# Mutating a minibinder against a SWIM zinc finger protein

The target is a SWIM zinc finger family protein from Chromatiaceae.

Target sequence: MEISFLVAGSATNPYEVTFAKKSDGLSVSCTCPAGERGLHCKHRLAIITGDASAVVSKNLAELEVVRTWLAGSDLEIACSEFREAEKNVEDAKTRFDKVKKRIGKLMAG

Starting binder sequence: SSKEIYNKIVPEFSKGFYEVFERLEKEGKADPKNMRKEVRKSYAKAAKKVGISEFLANAVADVVVHKAKDQGKKFDFEETLRNIFGV

Here is the predicted structure of the unmutated complex.
């Protein structure tokens, strides 16, 4: 069983995100360049983590079904862990940049 | 169906959107980030009453706030909801 959404991106035409529910799992694909190479992408991650702001297709009601597929799934958990890890990297980068800048000022005398 | 969902939510979600917008405008806080946060709260509270999940209610909030920002004075709430649900 498949449900697809159109998601606005940088390209003129929107990308297509498809949720495919099988008896033993859930898969999600995207037609963007990263998705076609088998990589994760922000378009899929956004919908899975509850950010629908870029969805442009006229079928948003189908999220009621997608929600039931995601609830308690390994994919939902992994995407939530990815978001948390992503934030931790951003925070660490901010600290690194601050210390780097301070060291530069100290070395300059 | 999408038409049934649309009919259930339009009056309540229209009211909620504009009440949030007017309140935030008076406070000078109607930026898209605050709008998204407050519209999500309004729609989540109304979700059970109108018969949809909070997941879908949050998604509707995200789209209407995004469209309102993009379209500015041209923004039409009911047209946006019709497009969201294909009605």
């Amino acid at each position: 069983m498949e449900i697809s959404f159109l998601v606005a991106g940088s390209a003129t035409n929107p990308y297509e995100v498809t949720f495919a529910k099988k008896s033993d799992g859930l898969s999600v694909s995207c037609t963007c360049p990263a998705g076609e190479r088998g990589l994760h992408c922000k378009h899929r991650l956004a919908i899975i983590t509850g950010d629908a702001s870029a969805v442009v297709s006229k079928n948003l009601a189908e999220l009621e079904v997608v929600r039931t597929w995601l609830a308690g799934s390994d994919l939902e958990i992994a995407c939530s862990e990815f978001r948390e890890a992503e934030k931790n990297v951003e925070d660490a980068k901010t600290r690194f940049d601050k210390v780097k800048k301070r060291i530069g000022k100290l070395m300059a005398g | 169906s999408s038409k049934e969902i649309y009919n259930k939510i339009v009056p309540e979600f229209s009211k909620g959107f504009y009440e949030v917008f007017e309140r935030l405008e008076k406070e000078g806080k109607a930026d898209p980030k605050n709008m998204r946060k407050e519209v999500r709260k309004s729609y989540a509270k109304a979700a059970k009453k109108v018969g949809i999940s909070e997941f879908l209610a949050n998604a509707v909030a995200d789209v209407v706030v995004h469209k309102a920002k993009d379209q500015g004075k041209k923004f039409d709430f009911e047209e946006t909801l019709r497009n969201i649900f294909g009605v």

All structures and binding effects here are inferred by computation, not measured.

## Round 1

The binder gets histidine in place of Phe55 and isoleucine in place of Val60. Predicted affinity decreases sharply. Phe55, on helix 3, normally rests against the target's Gly50, Leu63 and Arg67, while Val60 only grazes target Leu60. The variant cannot be placed reliably. A smaller, more polar ring may suit that patch poorly, though either mutation could be responsible.

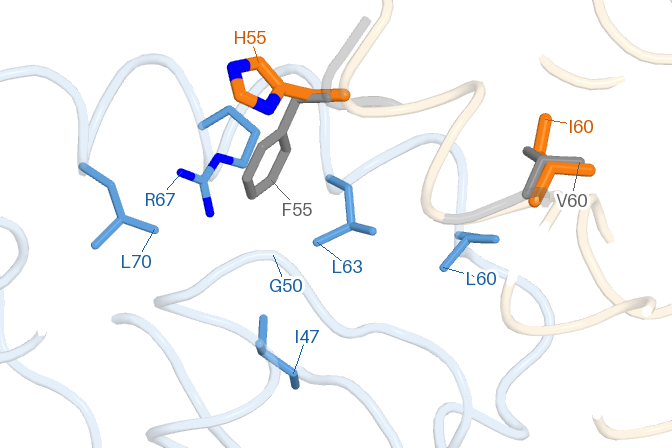
Histidine in place of Phe55 and isoleucine in place of Val60 near target Gly50, Leu60, Leu63 and Arg67, with old side chains gray, new ones orange and target residues blue. Only one of the repeated predictions is pictured each time, with dashes for its possible hydrogen bonds; the text goes by what most predictions agree on, which may be fewer bonds.

## Round 2

With leucine in place of Ile5 and glutamate in place of Arg36, the design ranks far worse. Position 5 brushes target Ala61 either way. On helix 2, however, Arg36's salt bridge to target Asp51 gives way to a pair of nearby negative charges, a plausible source of repulsion. Binder Ile84 also loses its backbone hydrogen bond to target Asn59.

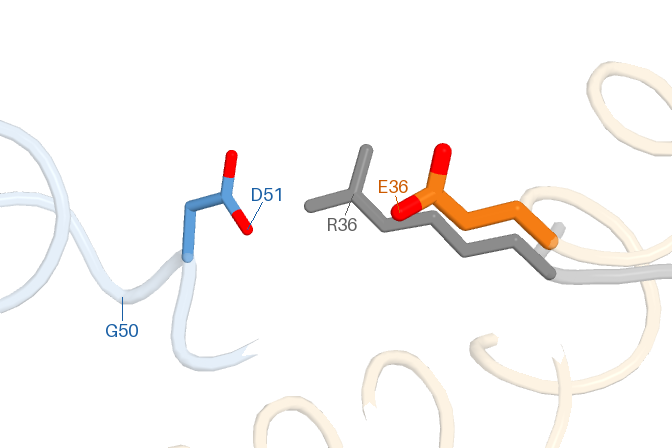
Glutamate in place of Arg36, beside target Gly50 and Asp51.

## Round 3

Glycine in place of Asp62, together with glutamine in place of Gly86, is expected to hurt badly. Asp62, on helix 3, lies against target Ala52 and Ser53 and hydrogen-bonds to the Ala52 backbone. Glycine keeps almost none of this and may loosen the helix. In the binder's tail, Gln86 touches target Lys58 but lacks Gly86's backbone bond to it.

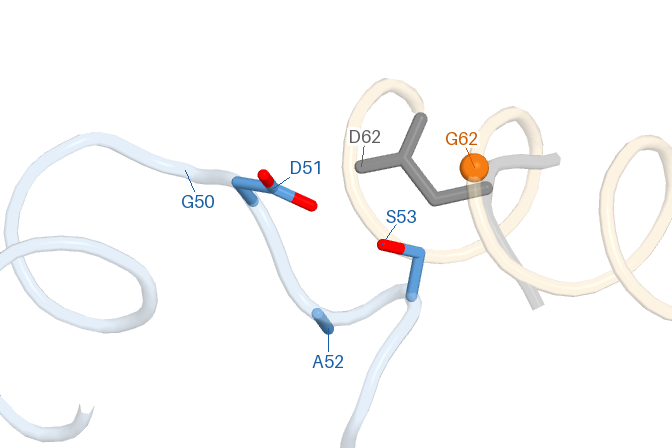
Glycine in place of Asp62, with target Asp51, Ala52 and Ser53.

## Round 4

Helix 2 takes isoleucine in place of Arg36 and leucine in place of Arg40. This is a much poorer predicted binder. Arg36 pairs with target Asp51 in the parent sequence, and Arg40 hydrogen-bonds to the backbone of target Gly50. Neither replacement keeps a steady contact, suggesting that this loop is best reached by long side chains that donate hydrogen bonds.

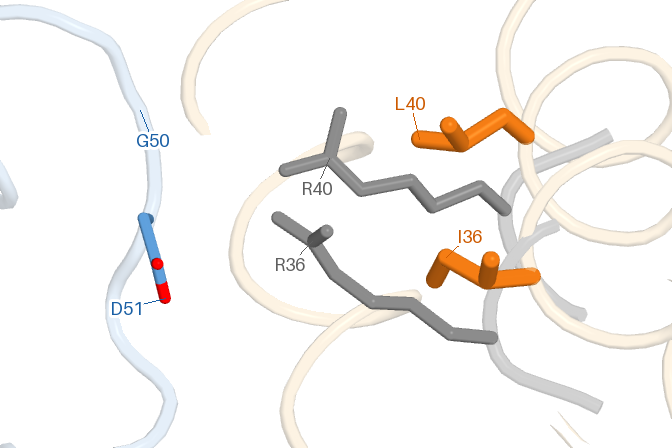
Isoleucine in place of Arg36 and leucine in place of Arg40, near target Gly50 and Asp51.

## Round 5

Next come lysine in place of Leu56 and tyrosine in place of Asp62. The pair ranks far worse, with no dependable model of the complex. Lysine brings a charge to where Leu56 nestles against target Leu60, Ala61 and Glu64. Tyrosine may be too bulky for Asp62's spot by target Ala52. Either could explain the loss.

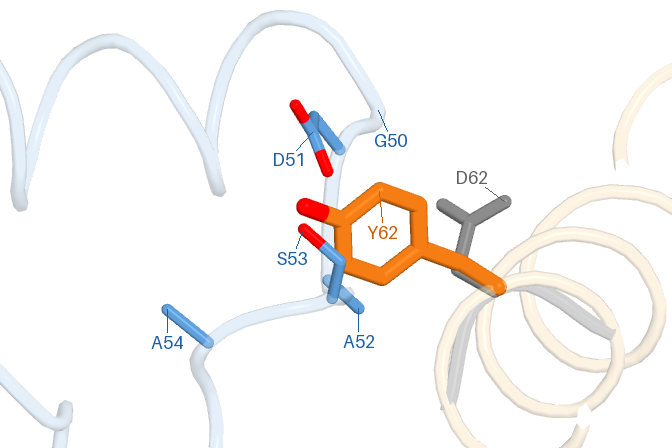
Tyrosine in place of Asp62, overlaid on the parent pose by target Asp51, Ala52 and Ser53.

## Round 6

With methionine in place of Ile84 and arginine in place of Phe85, predicted affinity decreases steeply. Ile84, ending helix 4, leans on target Leu60 and makes backbone bonds to Asn59 and Leu60, while Phe85 covers target Ala61. The variant's position is uncertain, but flexible or charged side chains may serve this nonpolar patch less well.

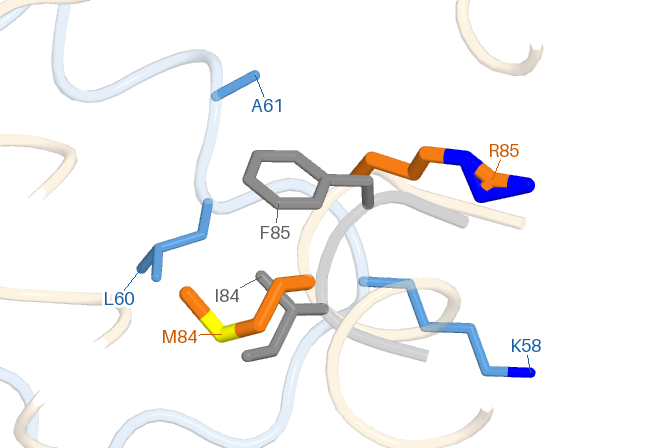
Methionine in place of Ile84 and arginine in place of Phe85, overlaid on the parent pose near target Lys58, Leu60 and Ala61.

## Round 7

Valine in place of Leu56 and tyrosine in place of Val63 make a far poorer predicted binder. No trustworthy pose emerges. Valine may fall short of leucine's reach to target Leu60, Ala61 and Glu64, and it is less favorable in helices. Tyrosine could crowd the space where Val63 skims target Ala52, Val55 and Leu60.

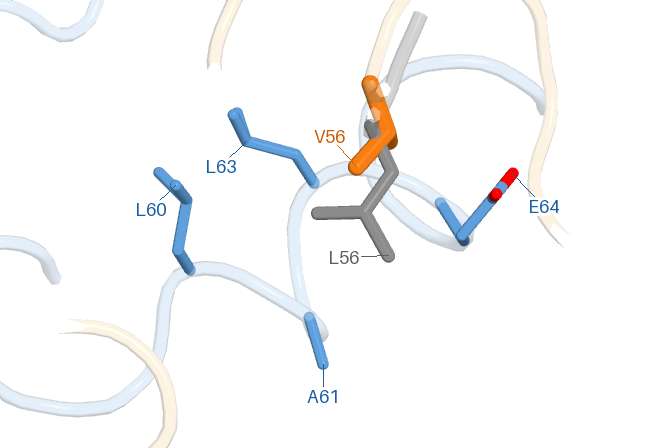
Valine in place of Leu56, with target Leu60, Ala61, Leu63 and Glu64.

## Round 8

Valine in place of Leu56 returns, now with tyrosine in place of Phe85. This also ranks far worse and leaves the binding mode unresolved. Both original residues contact target Ala61, where an added hydroxyl may be unwelcome. Valine is the common suspect across this round and the previous one, but neither tests it alone.

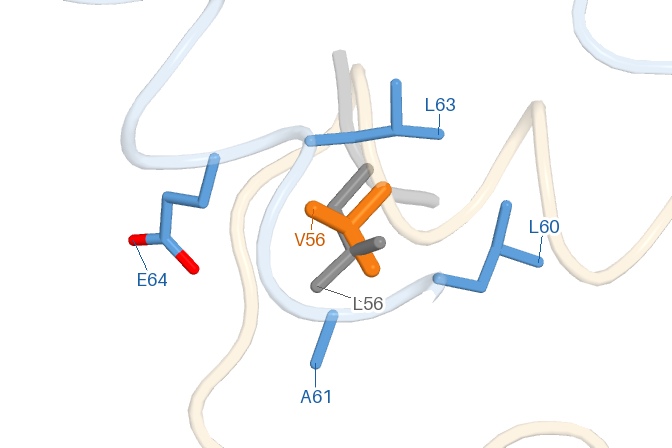
Valine in place of Leu56, facing target Leu60, Ala61 and Glu64.

## Round 9

The mutations are isoleucine in place of Val63 and serine in place of Asn83. Together they are expected to hurt. Ile63 makes fuller contact with target Leu60 than valine does. Ser83 keeps a faint contact with target Lys58 and loses one with Ser57. These small shifts do not explain the decline.

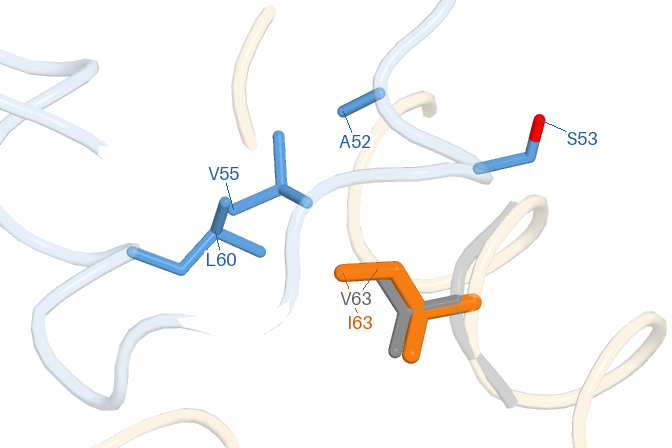
Isoleucine in place of Val63, among target Ala52, Ser53, Val55 and Leu60.

## Round 10

With serine in place of Ala59 and phenylalanine in place of Ile84, the binder ranks worse. Phe84 retains the backbone bonds and the contact with target Leu60, and also reaches target Val56. Ala59 sits snugly against that same leucine, whereas serine only grazes it. A polar group there may cost more than the new ring offers, though the effects are not separated.

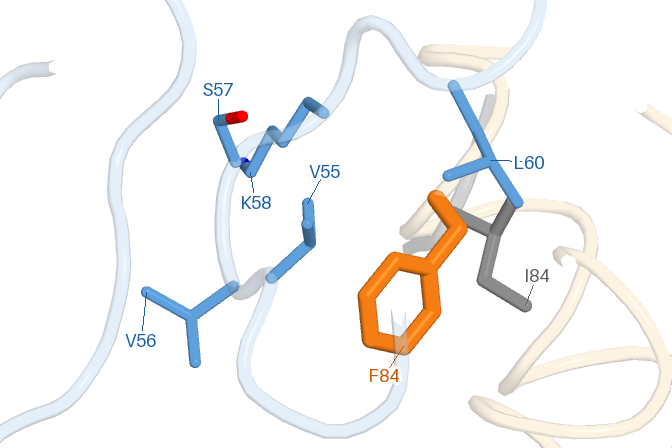
Phenylalanine in place of Ile84, near target Val56, Lys58 and Leu60.

## Round 11

This round pairs lysine in place of Ile52 with leucine in place of Asp62. Predicted affinity decreases greatly, and the complex has no convincing arrangement. Ile52, in a binder loop, has only marginal contact with target Glu64. Leucine cannot reproduce Asp62's side-chain hydrogen bond to target Ala52, which is one plausible cause.

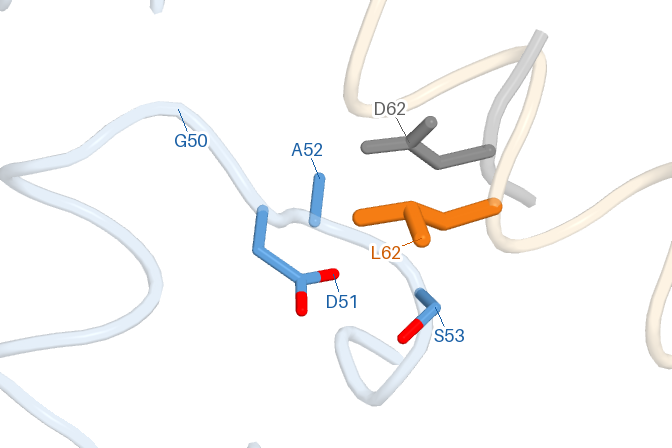
Leucine in place of Asp62, overlaid on the parent pose beside target Asp51, Ala52 and Ser53.

## Round 12

Phenylalanine in place of Leu56 and glutamate in place of Asp62 give a poorer predicted binder. The ring keeps leucine's contacts and adds target Leu63. Glu62 stays near the negative charge of target Asp51 but loses the bond to Ala52, suggesting that aspartate's length matters. The binder's Arg36 salt bridge, Arg40 hydrogen bond and Ala59 packing also disappear.

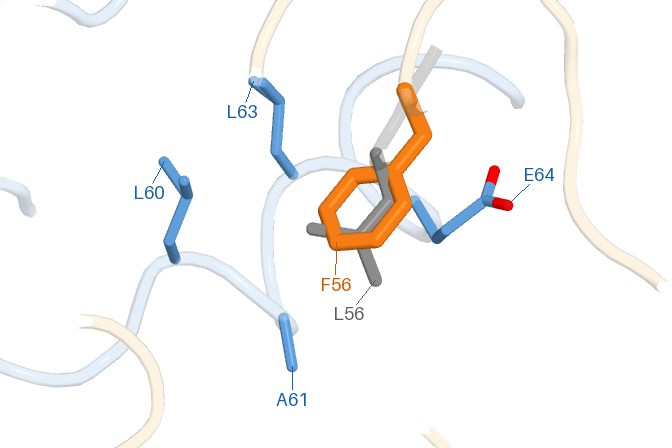
Phenylalanine in place of Leu56, with target Leu60, Ala61, Leu63 and Glu64.

## Round 13

The binder receives leucine in place of Asn83 and valine in place of Phe85. It ranks far worse and cannot be positioned with confidence. Asn83 only brushes target Ser57 and Lys58, so removing Phe85's ring from target Ala61 seems the likelier cause, although Leu83 may contribute.

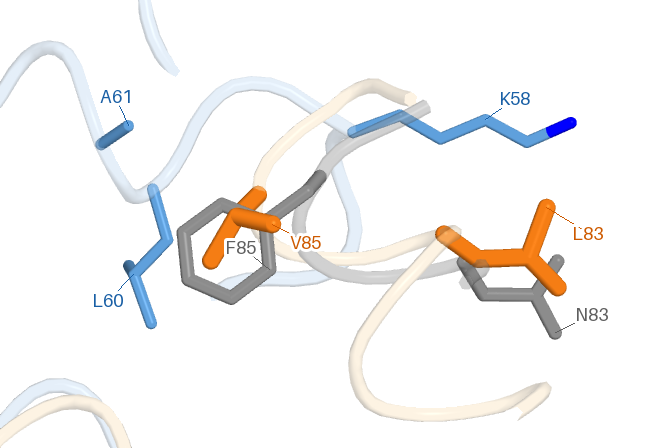
Leucine in place of Asn83 and valine in place of Phe85, near target Lys58, Leu60 and Ala61.

## Round 14

Asparagine in place of Arg36, combined with tryptophan in place of Ile52, is expected to hurt severely. There is no reliable pose to inspect. Neutral asparagine cannot form Arg36's salt bridge with target Asp51, and tryptophan may disturb the binder loop where Ile52 lightly meets target Glu64.

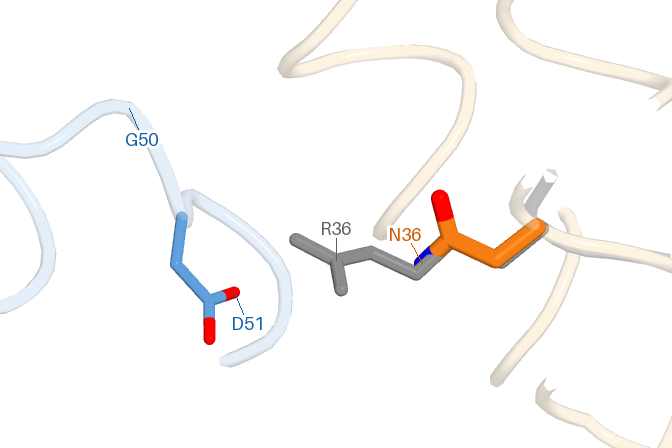
Asparagine in place of Arg36, overlaid on the parent pose by target Gly50 and Asp51.

## Round 15

Leucine in place of Ile52 and tryptophan in place of Phe85 make a better predicted binder, which becomes the parent sequence. Leu52 gives up isoleucine's slight contact with target Glu64, while Trp85 still covers target Ala61.

Elsewhere, binder Phe55, Val63 and Ile84 gain packing against target Glu64, Leu60 and Val56, respectively. Binder Ser53 loses its contacts with target Arg67 and its backbone bond to Glu64. The larger ring may settle the interface into a closer fit, but the loop mutation could also be responsible.

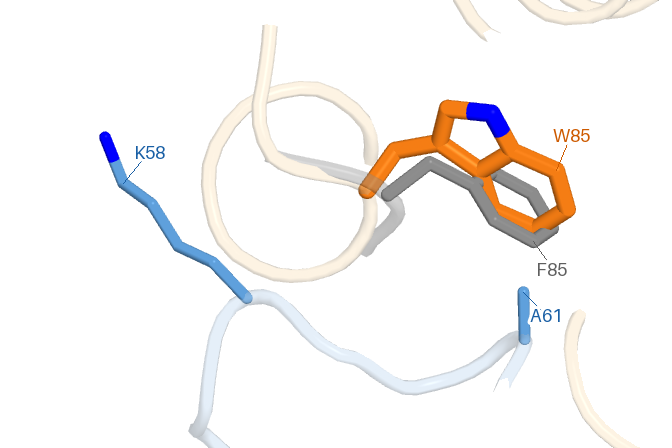
Tryptophan in place of Phe85, beside target Lys58 and Ala61.

## Round 16

The new parent sequence takes proline in place of Ser53 and aspartate in place of Phe55. Predicted affinity decreases sharply, and no clear pose remains. Proline lacks the hydroxyl that serine offers target Glu64. Aspartate removes a ring lying against target Leu63, Glu64 and Arg67, and its charge may repel that glutamate.

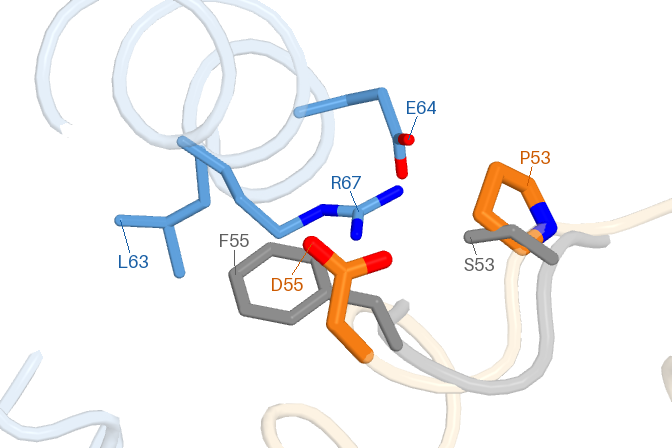
Proline in place of Ser53 and aspartate in place of Phe55, overlaid on the parent pose near target Leu63, Glu64 and Arg67.

## Round 17

With lysine in place of Asn83 and leucine in place of Gly86, predicted affinity is essentially unchanged, so neither is kept. Position 83 goes from glancing contacts to a backbone hydrogen bond with target Lys58. Binder Trp85 gains such a bond too, and Leu86 preserves glycine's. Extra hydrogen bonds in a model need not improve its ranking.

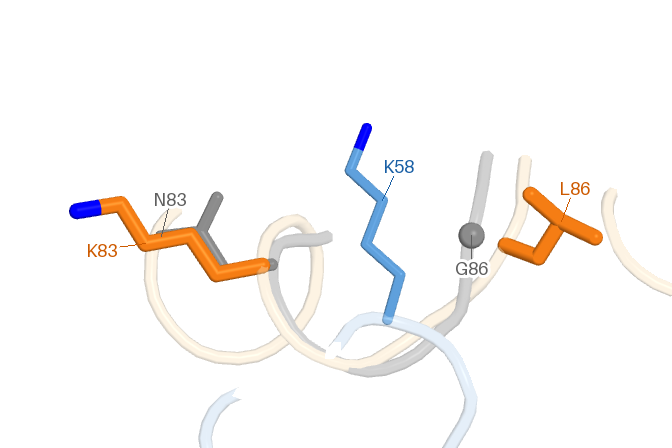
Lysine in place of Asn83 and leucine in place of Gly86, around target Lys58.

## Round 18

The mutations are arginine in place of Lys67 and glutamate in place of Gly86. The design ranks better, and both are kept. Lys67, on helix 3, hardly reaches target Val56, whereas arginine hydrogen-bonds to the backbone of target Ser53 and Val55. Glu86 retains the backbone bond to target Lys58, and binder Trp85 adds one, although Arg36's salt bridge to target Asp51 is lost. Arginine's broad donor group plausibly suits this loop, but its contribution is not isolated.

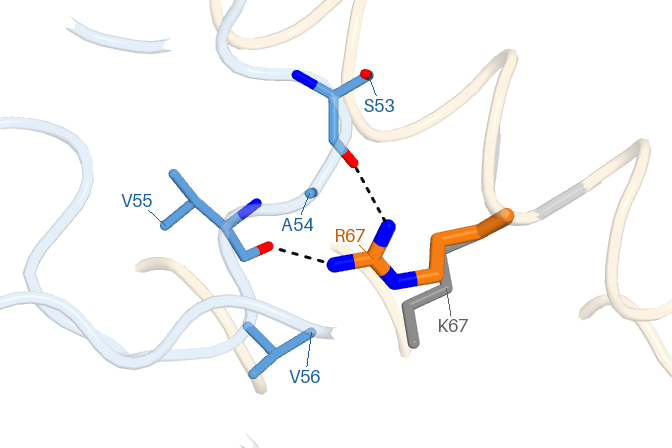
Arginine in place of Lys67, with target Ser53, Ala54, Val55 and Val56.

## The resulting design

The best design comes from round 18 and ranks far better than the start, with a confidently modelled interface. It carries leucine in place of Ile52, arginine in place of Lys67, tryptophan in place of Phe85 and glutamate in place of Gly86.

Final binder sequence: SSKEIYNKIVPEFSKGFYEVFERLEKEGKADPKNMRKEVRKSYAKAAKKVGLSEFLANAVADVVVHRAKDQGKKFDFEETLRNIWEV

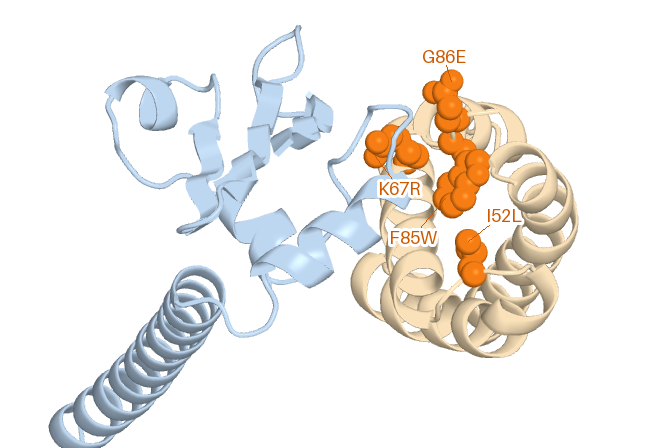
The whole final complex, with the target pale blue, the binder pale orange and side chains that differ from the start as orange spheres.

## What this target wants from a binder

The predictions favor nonpolar coverage of the target helix bearing Leu60, Ala61, Leu63 and Glu64. The binder supplies an aromatic ring at 55, leucine at 56, small alanine at 59, valine at 63, isoleucine at 84 and a large aromatic at 85. Binder Ser53 adds a hydrogen bond to target Glu64.

Along the target loop from Gly50 to Asn59, they favor hydrogen bonds to the backbone. These come from long arginines at binder positions 40 and 67, a short aspartate at 62 despite nearby target Asp51, and the binder's C-terminal main chain alongside target Lys58. Arg36 is a sensible residue to retain, since every variant replacing it ranks far worse, although its salt bridge is absent from the final model.

Because the mutations come in pairs, single-position preferences remain inferences. With that caveat, the predictions argue against polar or charged residues at binder positions 55, 56, 59 and 85, shrinking 56 or 85 to valine, putting an acid at 36, and replacing Asp62.